User: The target is a response regulatory domain-containing protein from unclassified Acidobacteriota, possibly just one domain of it.

Target sequence: MEPRPTLLVAEPEPLQALSVRKLVLETGKFNVLTAHSTREGVDIFHLFPNITAAILVGESEIDCDKVASAIKGATDKAPVIYLHASIGGRCTRADHDLSSHEPEALLELVRSLFGDPRQIESPSKCA

Starting nanobody (VHH): QVQLQQSGGGLVQAGGSLRLSCAASGRTSDIKVMGWFRQAPGKEREFVGGIELSDGSTTYADSVRGRFTISRDDAKATVYLQMNSLKPEDTAVYYCATLLLIGNTVTLSDLLIWGQGTQVTVSS

What is the site like?

Model: It spans helices, strands and loops, with hydrophobic target residues L33, I44 and L47 alongside charged R39 and D43. Numbering is sequential along each chain, not an antibody scheme. All structures here are predicted, and the binding outcomes are computed from them, not measured.

Binder V33, F37 and A97 rest against target L47, and binder L99 against L33 and I44. Framework E44 forms salt bridges with target R39 and K66, as R45 does with D43. Each round mutates the parent, the best design so far.

User: What do G35H in CDR1 and A97K in CDR3 do?

Model: Predicted binding is far weaker. Binder G35 grazes target L47 and A97 packs against it, whereas the variant has no reliable pose. Larger polar side chains may fit poorly beside that leucine.

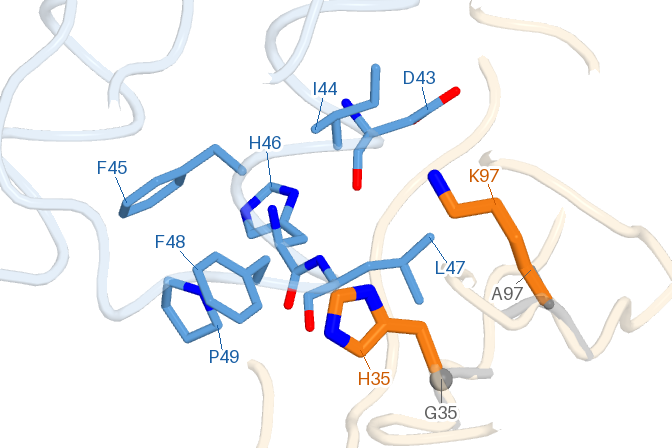
G35H and A97K overlaid on the parent's pose near target D43 to P49, with old side chains gray, new ones orange and target residues blue. Throughout, dashed lines are the polar contacts of just the one model drawn; the text follows the consensus of the predictions, so the two can differ.

User: And E52R in CDR2?

Model: It is computed to be strongly unfavorable. Binder E52 has no consistent target contact, so contacts don't explain why reversing its charge leaves the pose uncertain.

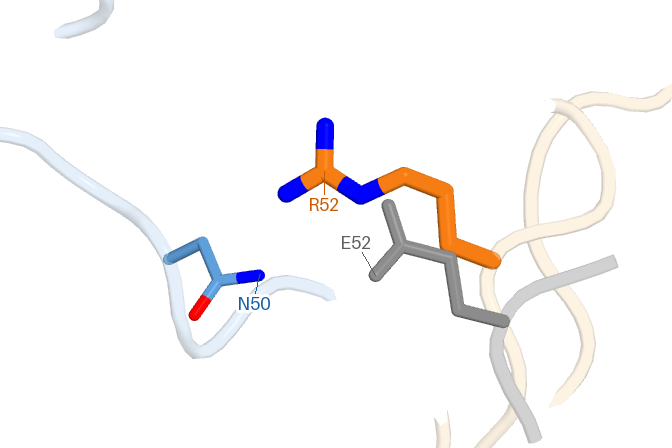
E52R beside target N50.

User: What about T98Y, D110T and L112H in CDR3?

Model: Predicted affinity is much lower. In the parent, D110 touches target L33 and hydrogen-bonds to the T34 backbone, while T98 and L112 skim target L47. The variant cannot be placed confidently, and no single mutation can be blamed.

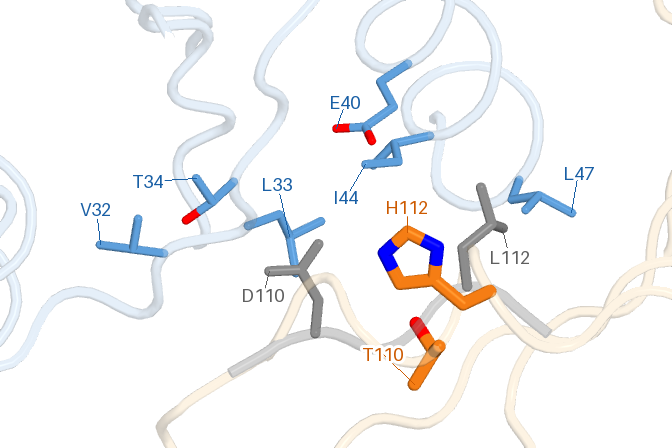
D110T and L112H overlaid on the parent's pose, with target L33, T34, I44 and L47.

User: How does L100D in CDR3 fare?

Model: It is predicted to be very damaging. Binder L100 has no regular target partner, yet the aspartate variant lacks a dependable pose. The leucine might support the loop's own shape.

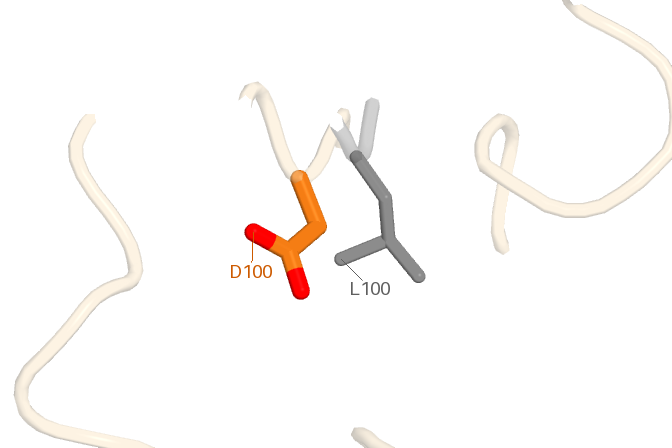
L100D, with no target residue near enough to draw.

User: G35A with L99Q?

Model: This is expected to be a far weaker binder, and its pose is unresolved. Glutamine may suit target L33 and I44 less than leucine does, though alanine could also crowd target L47.

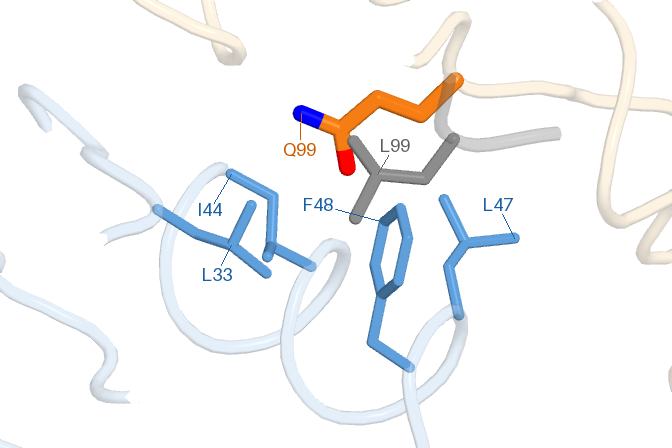
L99Q among target L33, I44, L47 and F48.

User: What happens with M34W in CDR1 and T105W in CDR3?

Model: Predicted binding is much weaker. Binder position 34 still only brushes target L47, and 105 trades a marginal contact with K29 for one with R4. Meanwhile, binder F37 leaves target H46, and L108 loses its backbone hydrogen bonds to K22 and E26. The added bulk apparently disturbs contacts elsewhere.

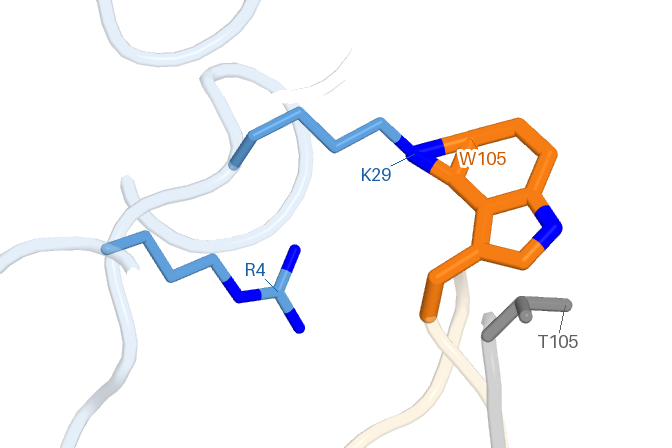
T105W near target R4 and K29.

User: And L99V alone?

Model: Predicted affinity is lower. Valine keeps target L33 but exchanges I44 for L47 and F48 as the pose shifts. Binder L101 gains target F48, while L108 loses its bonds to K22 and E26. Hydrophobicity alone seems insufficient here; leucine's reach may matter.

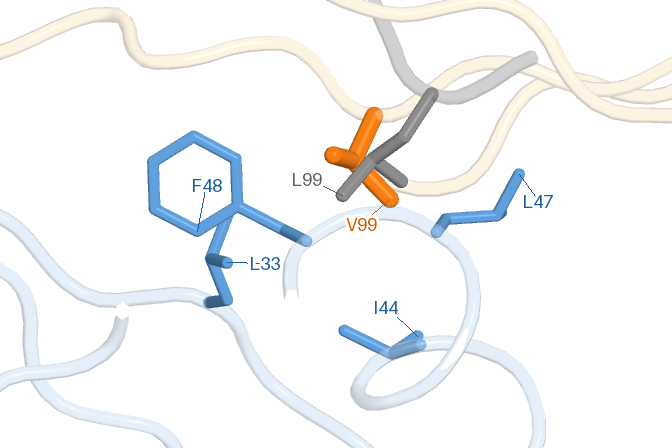
L99V with target L33, I44, L47 and F48.

User: What about L99A and L108F, both in CDR3?

Model: The pair is computed to be highly unfavorable, with no trustworthy pose. Alanine removes most of the side chain that meets target L33 and I44, again suggesting that reach matters. However, phenylalanine replaces a leucine lying against target N31 and could contribute too.

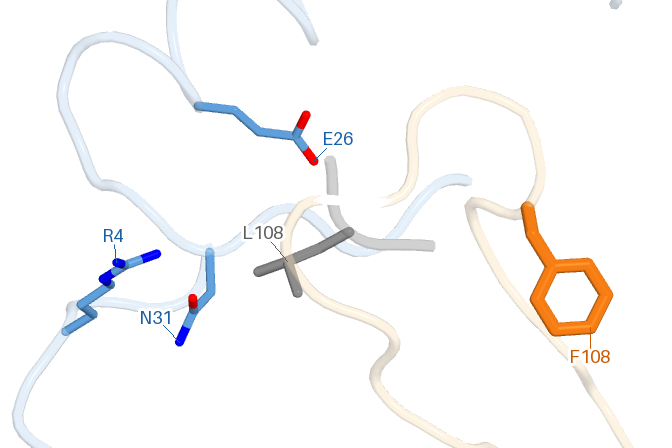
L108F overlaid on the parent's pose near target R4, E26 and N31.

User: T107E with L108I?

Model: The variant is expected to be a weaker binder. In the parent, T107 grazes target E26 and L108 engages K22, E26 and N31. Neither replacement holds a contact in the shifted pose, and binder D110 lets go of target L33 and T34. Repulsion between the new glutamate and target E26 is one possible cause.

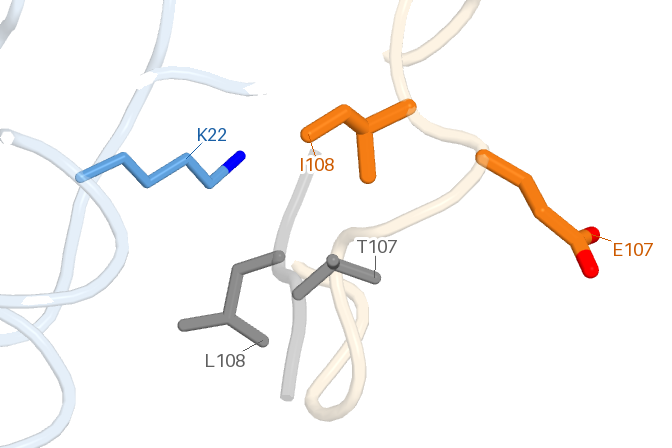
T107E and L108I near target K22, with the parent overlaid on the new pose.

User: What does D110H do?

Model: It is predicted to be tolerated, with binding essentially unchanged. Histidine lies against target L33, T34 and I44, but aspartate's hydrogen bond to T34 disappears, as does binder L99's contact with L33. Gains and losses may cancel. The starting design remains the parent.

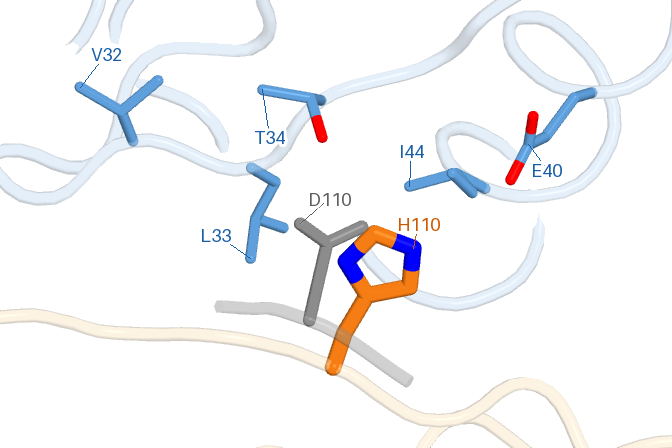
D110H with target L33, T34 and I44.

User: How about G103W, T107G and L108R in CDR3?

Model: Predicted binding is stronger, and this becomes the parent. The pose shifts, and tryptophan covers target N31, V32 and L33, where glycine had no lasting contact. Binder G107 skims target A17, L18 and K22. R108 exchanges leucine's partners for a salt bridge with target E13 and a backbone-to-backbone hydrogen bond with A17.

Binder N104 and T105 gain backbone hydrogen bonds to target E26, and L111 reaches L33, although D110 disengages. The mutations' separate contributions are unknown.

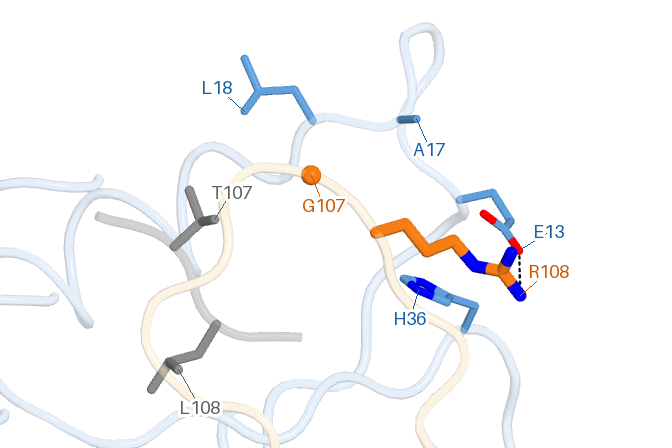
T107G and L108R near target E13, A17, L18 and H36, with the previous parent overlaid on the new pose.

User: And T98N with G107P?

Model: These are computed to be unfavorable and are not kept. Binder position 98 loses its faint touch on target L47, while proline settles against L25. The pose moves: binder L112 gains target I44, but W103 loses V32 and L33, and N104 its bond to E26. Proline may restrict a loop shape that glycine allows.

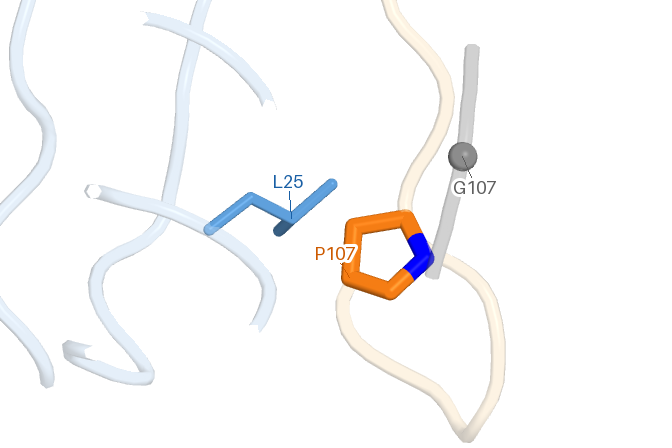
G107P beside target L25, with the parent overlaid on the new pose.

User: What comes of W103S with D110Y?

Model: Predicted affinity is much higher, so both carry forward. Serine gives up tryptophan's contacts. Y110, replacing a disengaged aspartate, rests on target L33 and pairs its backbone with those of V32 and T34. In the shifted pose, binder R108 also bonds backbone-to-backbone with target V32, and L112 meets I44.

This strand-like pairing plausibly outweighs losing the bonds to target E26 and binder F37's contact with L47. Removing tryptophan may clear the strand for it, but neither mutation is tested alone.

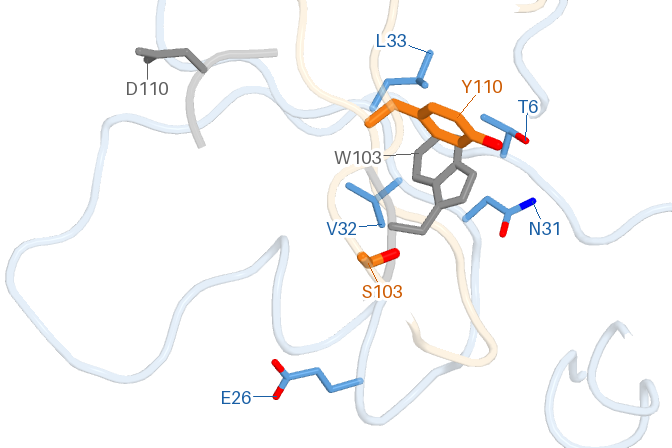
W103S and D110Y with target E26, N31, V32 and L33.

User: What about D30M in CDR1 with Y110I?

Model: Together they are predicted to be severely damaging, and the parent stays. Binder position 30 has no stable contact either way. Isoleucine still touches target L33, but the pose shifts and positions 108 and 110 lose their backbone pairing. Binder L99 also leaves target L33 and F48. New contacts with target L18, K22 and L47 apparently cannot compensate. Tyrosine's ring may help align the backbone.

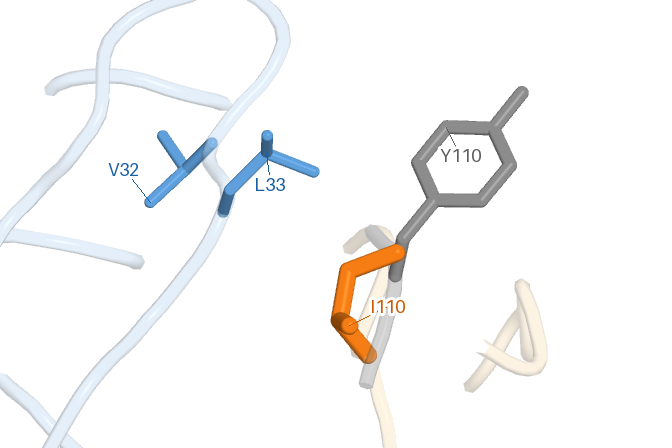
Y110I beside target V32 and L33.

User: And L111E in CDR3?

Model: It is predicted to be advantageous and is kept. Both leucine and glutamate lie against target T34, so the contacts don't explain the gain. A polar side chain may better suit the surroundings of that threonine.

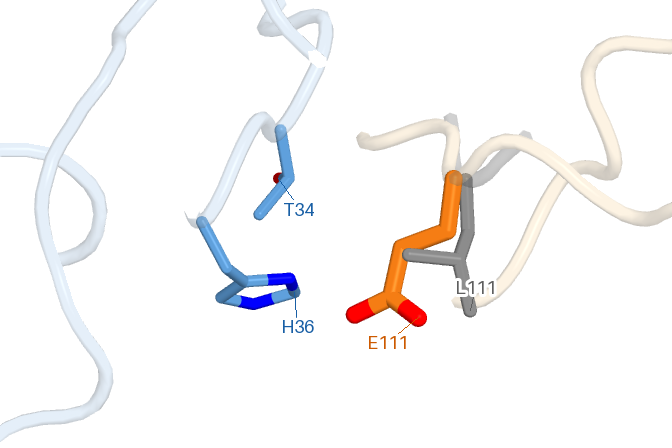
L111E near target T34 and H36.

User: Which design is best overall?

Model: The one carrying G103S, T107G, L108R, D110Y and L111E. It is expected to be a far stronger binder than the start, with a confidently modelled interface.

Final sequence: QVQLQQSGGGLVQAGGSLRLSCAASGRTSDIKVMGWFRQAPGKEREFVGGIELSDGSTTYADSVRGRFTISRDDAKATVYLQMNSLKPEDTAVYYCATLLLISNTVGRSYELIWGQGTQVTVSS

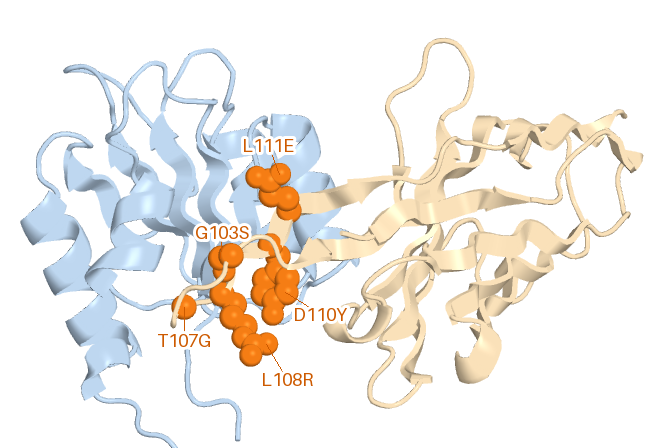
The final complex, with the target pale blue, the binder pale orange and side chains changed from the start as orange spheres.

User: What does this target want from a binder?

Model: The predictions favor a CDR3 that pairs its backbone with target V32 and T34 through binder R108 and Y110, with S109 also hydrogen-bonding to T34. The preferred combination has tyrosine at 110, small residues at 103 and 107, and glutamate at 111.

Hydrophobic binder V33, L99 and L112 cover the target's L33, I44, L47 and F48 patch. The framework, never varied, supplies salt bridges through E44 and R45 and aromatic packing through F37, F47 and W114.

The predictions disfavor shortening binder L99, and disfavor L100D and E52R. With less certainty, because those mutations come in combinations, they also argue against large polar residues at 35 and 97, proline at 107 and isoleucine at 110.